# Side-chain substitutions in a minibinder for a DUF1854 protein

The target is a bacterial protein containing a DUF1854 domain. Its binding site spans strands, loops and helices, mixing nonpolar patches with charged side chains and exposed backbone.

Target sequence: MLDVEIEDTEASAGPEDDPTWKPTPIEVVHPKKVDPADILLLREPEWKLRMTIEGDRSYIRVKVARAAPLTEPDRYICFLDIKDDAICIVKELDELREENRKIVLEELEKRYLTSYVERINHLRNEYGVSYWDVDTDRGQREFVAKNVAENAQWLGEGRLFLVDVDGNRFEIPNVQALDRRSQSFIELVL

The starting binder has 66 residues: MLTPTEKNFKKFLFEYLKKHFDGKEKESQAITKSFIKNLSKEILNKAIKQHRQGKKIDYPKLFFKR

In silico complex, binder last:
């Protein structure tokens, strides 16, 4: 059997000596299925996202994430607790009440802000570390990426996705549409 | 407490959902792992039974009420 690729310390997720693989911590065990219509979101104070699941429980702080941010951005919307454990998944963004959908879209926009590369002004690779100077739809950026030959994601149709060492997201929508010099930089490093 | 069959099926399910979600995206893998961790034994065993019968299972539906 292949090695277990679930990379965490979940052998026992808490201090409890629970015989199930999922321990019973002091924190409330999250519900297994949630109807999107039962979700109520509230910002109070304005910087803090709270969630109530009607008839069940409330969370004083949650985060919103996408399970498939690159390929299905409007599906599988995930609510996470303060420990980044999954509370629930909503199949489609459109299943949320309108007021909640607006809040979720704002949170996702902040979380997945991506700079779209239009031109590569310079690119240097120094033994597994690449130094990028690019023009993007959000201005010129200089960034550092590690092991880009291994970590860059080719998403089909010439689409290339990168994350820098600071977690900033960059995408080249179509490498073949870049100018010749930009393509030459990519060919040398990737 | 999870049986060996249940543990093995969760590993299978993780590999399947990794293909369905953006499998190389580190955050997506962590989210997928967390949701599989939290599946109830009732839902898990129903899915195992259907899988053993050769039935086509809508695996994303395991996470949704409707």
């Amino acid at each position: 059997m292949l090695d277990v690729e679930i990379e965490d310390t979940e052998a026992s997720a808490g201090p409890e000596d629970d015989p199930t693989w999922k321990p019973t911590p002091i924190e409330v065990v999250h519900p297994k299925k949630v109807d999107p219509a039962d979700i109520l979101l509230l910002r109070e104070p304005e910087w803090k996202l709270r969630m109530t699941i009607e008839g069940d429980r409330s969370y004083i702080r949650v985060k919103v994430a996408r399970a498939a941010p690159l390929t299905e951005p409007d599906r599988y919307i995930c609510f996470l607790d303060i420990k980044d454990d999954a509370i629930c998944i909503v199949k489609e963004l459109d299943e949320l009440r309108e007021e909640n959908r607006k809040i979720v879209l704002e949170e996702l926009e902040k979380r997945y802000l991506t700079s779209y590369v239009e031109r590569i002004n310079h690119l240097r690779n120094e033994y597994g570390v690449s130094y990028w100077d690019v023009d993007t739809d959000r201005g010129q950026r200089e960034f550092v990426a590690k092991n880009v030959a291994e970590n860059a994601q080719w998403l089909g149709e010439g689409r290339l996705f990168l994350v820098d060492v600071d977690g900033n997201r960059f995408e080249i929508p179509n490498v073949q549409a870049l100018d010749r010099r930009s393509q030459s930089f990519i060919e040398l490093v990737l | 407490m999870l049986t060996p069959t249940e543990k093995n099926f969760k590993k299978f399910l993780f590999e399947y959902l990794k293909k369905h979600f953006d499998g190389k995206e580190k955050e997506s893998q962590a989210i997928t792992k967390s949701f599989i961790k939290n599946l109830s034994k009732e839902i898990l065993n129903k899915a195992i039974k259907q899988h053993r019968q050769g039935k086509k299972i809508d695996y994303p539906k395991l996470f949704f009420k409707r």

None of these binders has been made or assayed, so all structures and outcomes are predictions. Each design modifies the best one so far, called the parent sequence, and all substitutions are in the binder.

## Glutamate 25 to glutamine

The Gln25 mutant shows enhanced predicted binding. In a binder loop, Glu25 packs against target Pro69 and forms a salt bridge with Arg169. As the binder shifts, glutamine instead meets target Leu70 and hydrogen-bonds to Gln153. Its neutral amide both donates and accepts hydrogen bonds, which may suit this partly nonpolar spot. This design becomes the parent sequence.

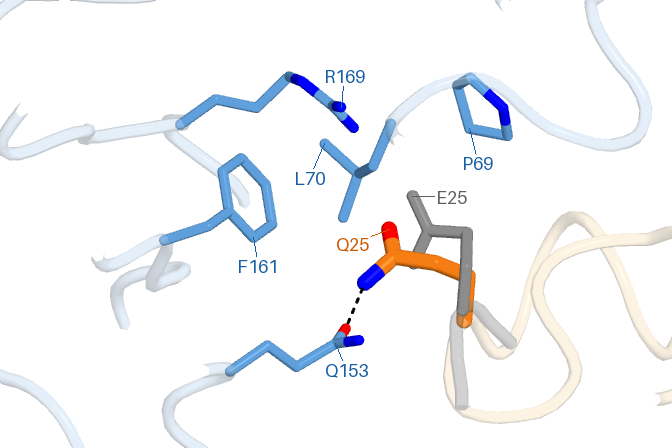
Glutamate 25 (gray) to glutamine (orange), with target Pro69, Leu70, Gln153 and Arg169 (blue). Only one of the repeated predictions is pictured each time, with dashes for its possible hydrogen bonds; the description keeps to bonds found in a majority of the models.

## Serine 28 to phenylalanine

With phenylalanine at this helix 2 position, predicted affinity falls sharply. Ser28 hydrogen-bonds to the backbone of target Ala67, whereas the variant finds no reliable binding position. The ring lacks that hydroxyl and is probably too bulky.

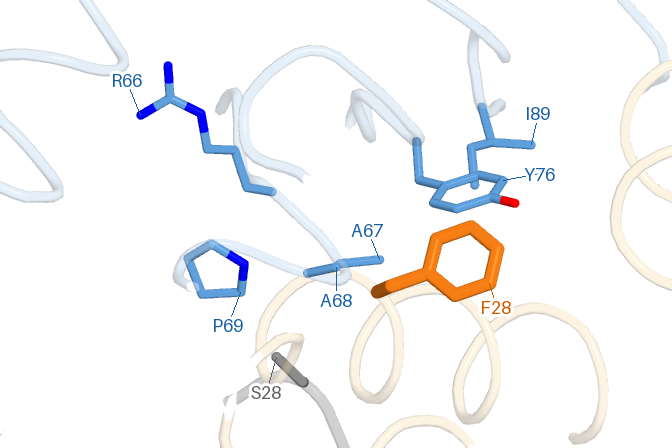
Serine 28 to phenylalanine, near target Ala67, Ala68 and Pro69.

## Glutamate 27 to arginine

The Arg27 variant is predicted to be a much weaker binder than the parent sequence. Glu27, in helix 2, pairs with target Arg111 and hydrogen-bonds to Tyr112. Reversing the charge likely turns attraction into repulsion, and no credible complex emerges.

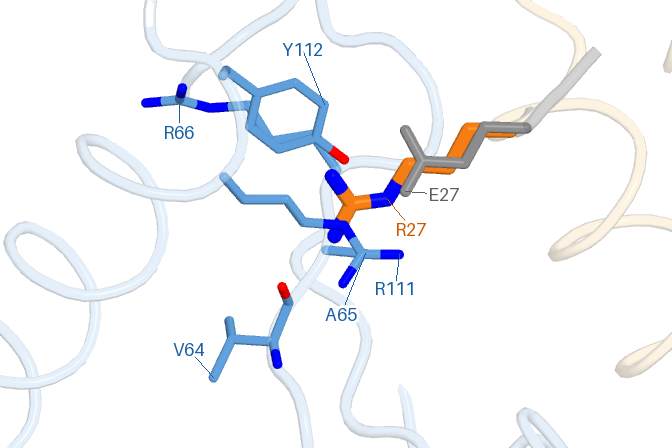
Glutamate 27 to arginine, near target Arg111 and Tyr112.

## Lysine 61 to arginine and phenylalanine 63 to alanine

The computed outcome of these helix 4 substitutions is a large loss of binding. Both original residues only graze the target, and neither replacement holds a contact. The binder shifts: its Gln25 gains contacts, but its Phe35 leaves target Cys78 and Cys88. Removing the ring may loosen nonpolar packing, though neither substitution is tested alone.

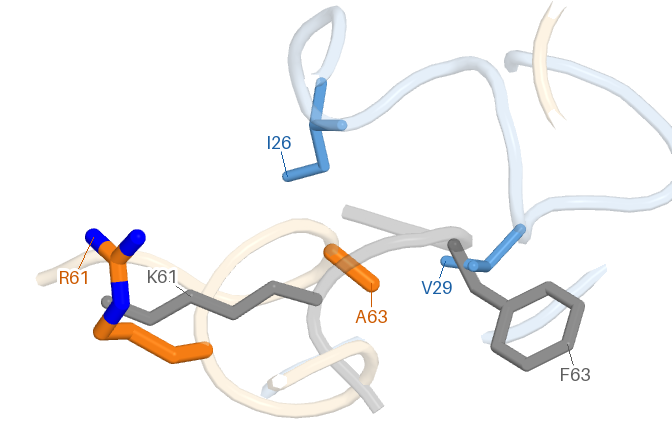
Lysine 61 to arginine and phenylalanine 63 to alanine, with target Ile26 and Val29.

## Lysine 24 to arginine, lysine 55 to arginine and phenylalanine 63 to methionine

This combination probably impairs binding. The binder's Arg24, in a loop, adds hydrogen bonds to the backbone of target Glu150 and Ala152, and Met63 packs against target Tyr76 and Ile89. Position 55 stays out of contact. Binder Phe35 again loses both target cysteines as the binder moves, so new local contacts need not improve the whole.

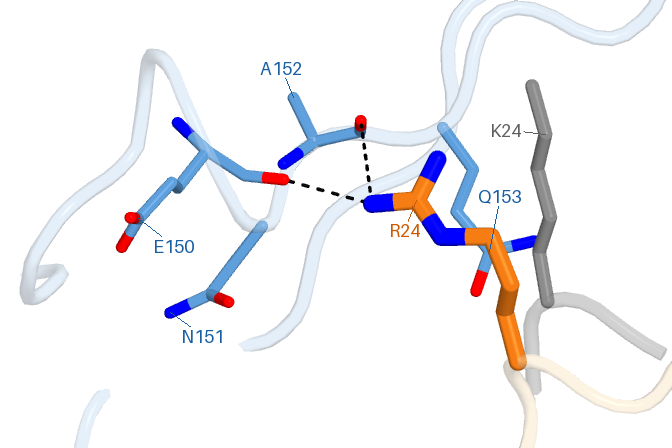
Lysine 24 to arginine, beside target Glu150, Ala152 and Gln153.

## Lysine 24 to proline, leucine 39 to glycine and phenylalanine 64 to methionine

Set against the parent sequence, this variant is expected to bind far more weakly, and its placement is uncertain. Of the original residues, only Phe64 in helix 4 packs extensively, against target Tyr76, Ile89, Val90 and Lys91. Methionine may fill that patch poorly, but proline and glycine could also disturb the binder's loops.

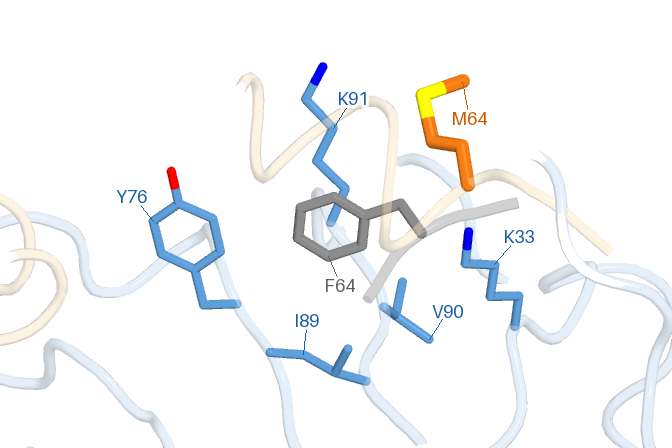
Phenylalanine 64 to methionine, near target Tyr76, Ile89, Val90 and Lys91.

## Lysine 24 to glutamate, aspartate 58 to tyrosine and leucine 62 to isoleucine

This triple mutant shows greatly diminished predicted binding, with no dependable docking. Beforehand, Lys24 only brushes target Gln153, Leu62 brushes target Lys33, and Asp58 has no lasting contact. Such slight contacts do not explain the loss.

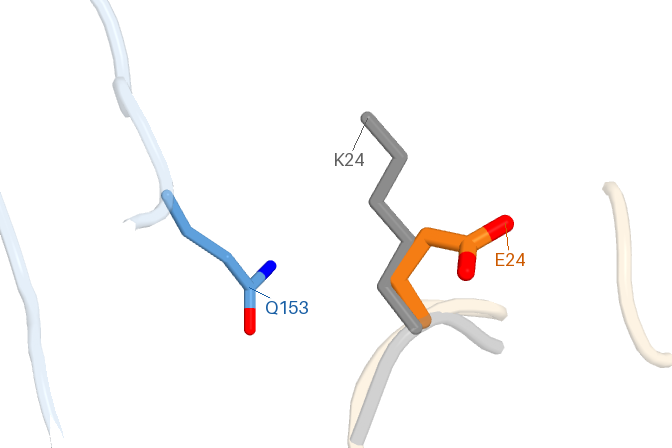
Lysine 24 to glutamate, near target Gln153.

## Histidine 20 to valine, serine 34 to asparagine and lysine 56 to alanine

When the binder carries these substitutions, its modelled affinity drops steeply and its position becomes uncertain. Ser34, in helix 2, hydrogen-bonds to the backbone of target Ala86, while His20 and Lys56 make little or no contact. The longer asparagine may not fit that bond, although its share of the loss is unknown.

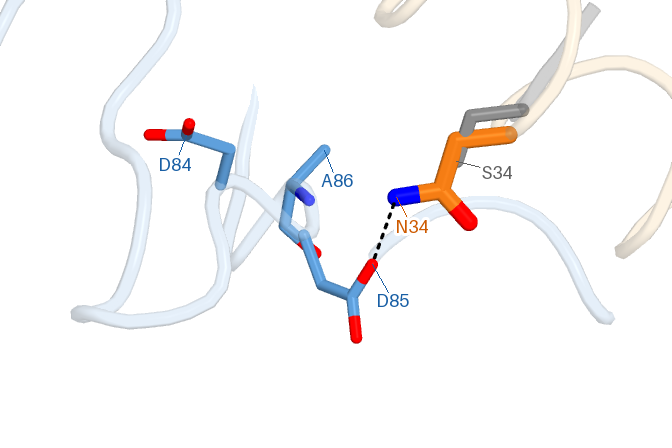
Serine 34 to asparagine, near target Asp84, Asp85 and Ala86.

## Phenylalanine 21 to glutamine, leucine 39 to tyrosine and arginine 66 to glutamine

This variant is a far weaker binder than the parent sequence in the predictions, which yield no settled complex. All three positions lie in loops. Phe21 packs against target Ala67 and Tyr76, binder Arg66 pairs with target Asp35, and Leu39 lacks a steady partner. Replacing a packed ring with a polar amide is one plausible cause.

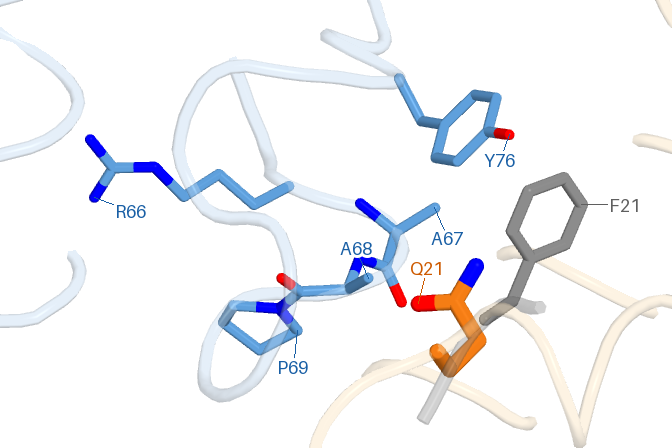
Phenylalanine 21 to glutamine, near target Ala67 and Tyr76.

## Phenylalanine 35 to glycine and lysine 55 to glutamate

The expected outcome of this pair is a severe loss of binding, with no trustworthy placement. Phe35, in helix 2, covers target Cys78, Ala86, Cys88 and Ile89, whereas Lys55 holds no contact. Glycine removes that cover and tends to destabilize helices, making it the likelier cause.

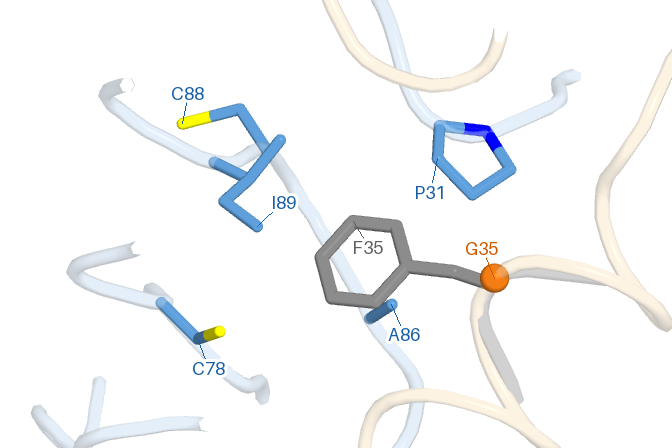
Phenylalanine 35 to glycine, near target Cys78, Ala86, Cys88 and Ile89.

## Leucine 39 to threonine and lysine 65 to tyrosine

These substitutions are predicted to impair binding greatly, leaving the complex ill-defined. Lys65, in helix 4, rests against target Lys33, and Leu39 has no regular partner. Those contacts offer little explanation.

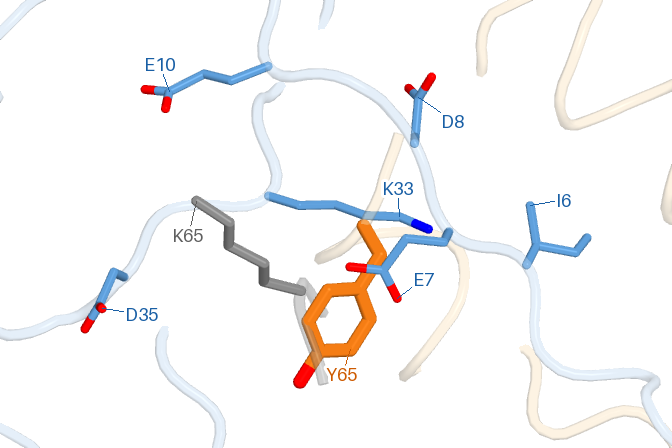
Lysine 65 to tyrosine, near target Lys33 and Asp35.

## Tyrosine 16 to lysine, glutamate 27 to aspartate and arginine 66 to glutamine

Compared with the parent sequence, this variant is a stronger predicted binder. Asp27 keeps the salt bridge to target Arg111 and the hydrogen bond to Tyr112, so a shorter acid suffices. Position 16 remains out of contact, and Gln66 gives up the salt bridge to target Asp35.

The binder shifts, its Gln25 gaining target Pro69 and Arg169 and its Asn38 gaining target Val29, while its Phe35 loses target Cys88. No single substitution can be credited, and all three enter the parent sequence.

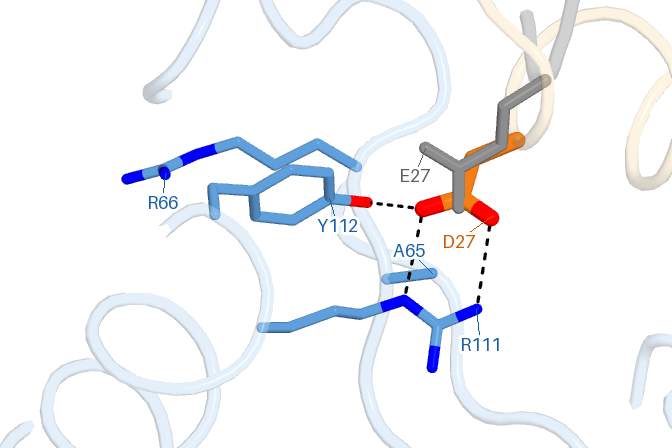
Glutamate 27 to aspartate, beside target Arg111 and Tyr112.

## Alanine 30 to lysine

In the Lys30 mutant, predicted binding is essentially preserved. Alanine makes no steady contact from this helix 2 position, while lysine forms a salt bridge with target Asp84 but also approaches Arg111. Attraction and repulsion may cancel, and the substitution is not kept.

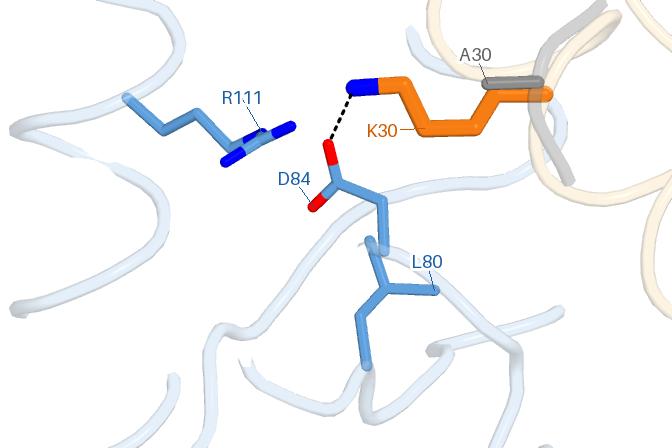
Alanine 30 to lysine, with target Leu80, Asp84 and Arg111.

## Phenylalanine 12 to leucine, leucine 39 to methionine and glutamine 66 to tyrosine

With these substitutions, computed affinity holds about steady. Position 12 stays out of contact, Met39 grazes target His30 much as leucine does, and Tyr66 just reaches target Lys91. These positions seem peripheral. Binder Phe35 slips off target Cys78 without evident cost, and the parent sequence stands.

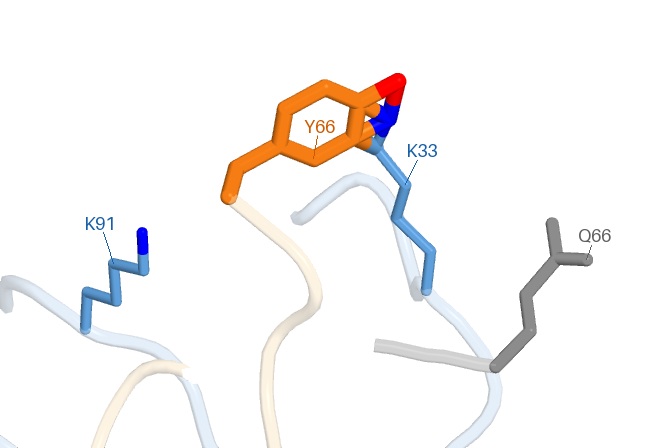
Glutamine 66 to tyrosine, with target Lys33 and Lys91.

## Serine 28 to glutamate

The Glu28 variant is modelled as a far weaker binder than the parent sequence, with no convincing docked position. Like phenylalanine, glutamate is larger than serine and cannot reproduce its hydroxyl's bond to the target Ala67 backbone. Two such different replacements suggest a tight space needing a small polar residue.

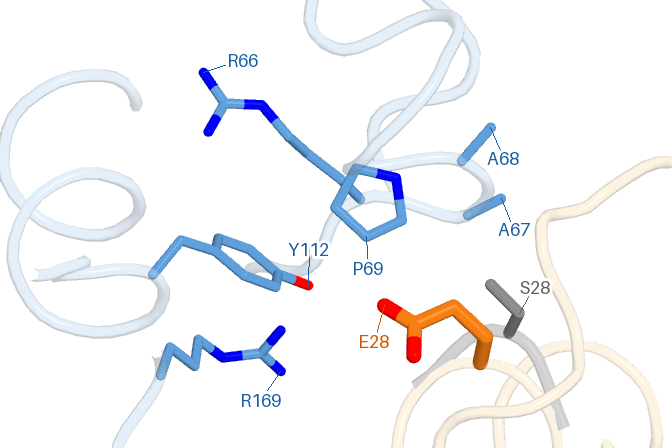
Serine 28 to glutamate, near target Ala67, Pro69 and Arg169.

## Aspartate 22 to valine

The predicted outcome of Val22 is a large loss of binding, with no reliable complex. Asp22 nestles against the target loop from Ala68 to Thr71, hydrogen-bonding to the backbone of Leu70 and Thr71 and to the Thr71 side chain. Valine's side chain cannot accept hydrogen bonds, so this anchor is presumably lost.

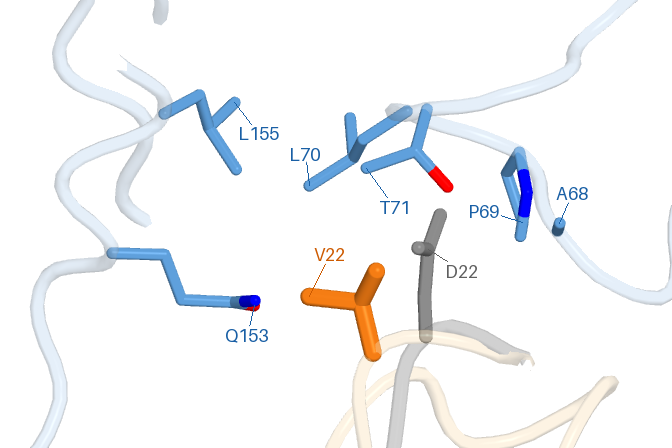
Aspartate 22 to valine, near target Ala68, Pro69, Leu70 and Thr71.

## Phenylalanine 12 to leucine, glutamine 25 to aspartate and asparagine 45 to lysine

This set probably weakens binding. Gln25 reaches target Pro69, Leu70, Phe161, Gln153 and Arg169, whereas aspartate keeps only Pro69 and Arg169, the latter through a salt bridge. Binder Asn38 also loses a backbone hydrogen bond to target His30. Positions 12 and 45 make no steady contact, so the acid is the likeliest cause, consistent with glutamine's earlier advantage over glutamate.

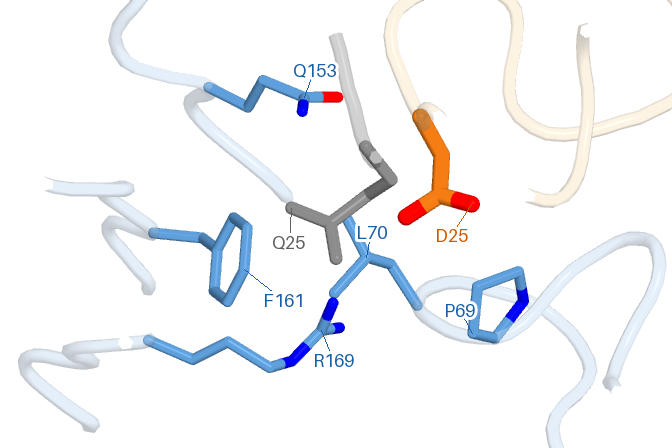
Glutamine 25 to aspartate, with target Pro69, Leu70, Gln153, Phe161 and Arg169.

## Histidine 20 to phenylalanine and phenylalanine 63 to isoleucine

Set against the parent sequence, this variant is expected to bind more strongly. Glancing contacts become firm packing: Phe20, in helix 1, against target Tyr76, and Ile63 against target Ile89. As the binder shifts, its Phe21 gains target Ala68 and its Phe64 gains Val90, while its Phe35 leaves target Pro31, Cys78 and Ala86. Better nonpolar fit may explain the gain, though the two effects cannot be separated. Both substitutions are kept.

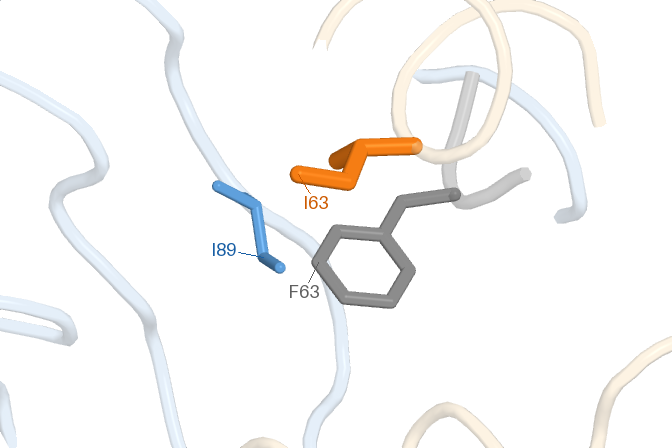
Phenylalanine 63 to isoleucine, beside target Ile89.

## The final design and what the target wants

This last design is the best overall, with a confidently modelled interface and far stronger predicted binding than the start. It carries Lys16, Phe20, Gln25, Asp27, Ile63 and Gln66.

Final sequence: MLTPTEKNFKKFLFEKLKKFFDGKQKDSQAITKSFIKNLSKEILNKAIKQHRQGKKIDYPKLIFKQ

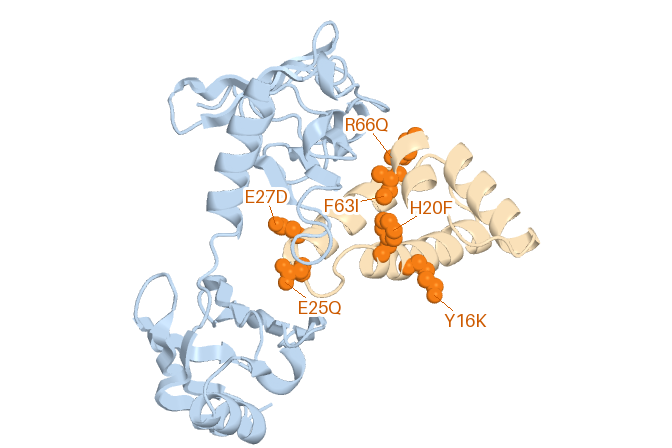
The final complex, with the target pale blue, the binder pale orange and substituted side chains as orange spheres.

The predictions favor a compact polar core on the binder: Asp22 gripping the target loop at Leu70 and Thr71, small Ser28 bonding to the target Ala67 backbone, an acid at 27 facing target Arg111 and Tyr112, and neutral Gln25 between target Gln153 and Arg169. Binder Ser34 and Lys37 add bonds to target Ala86 and Asp85, respectively.

Around this core, they favor nonpolar binder residues: phenylalanines 20, 21 and 64 on target Tyr76, Ile31 on target Ala67 and Cys78, and Ile63 with Phe64 on target Ile89. Evidence for these is less direct, coming from combined substitutions or contacts alone.

They disfavor larger side chains at binder position 28, a positive charge at 27, a nonpolar replacement at 22 and an acid at 25. An added salt bridge offers no assured gain, especially beside a like charge.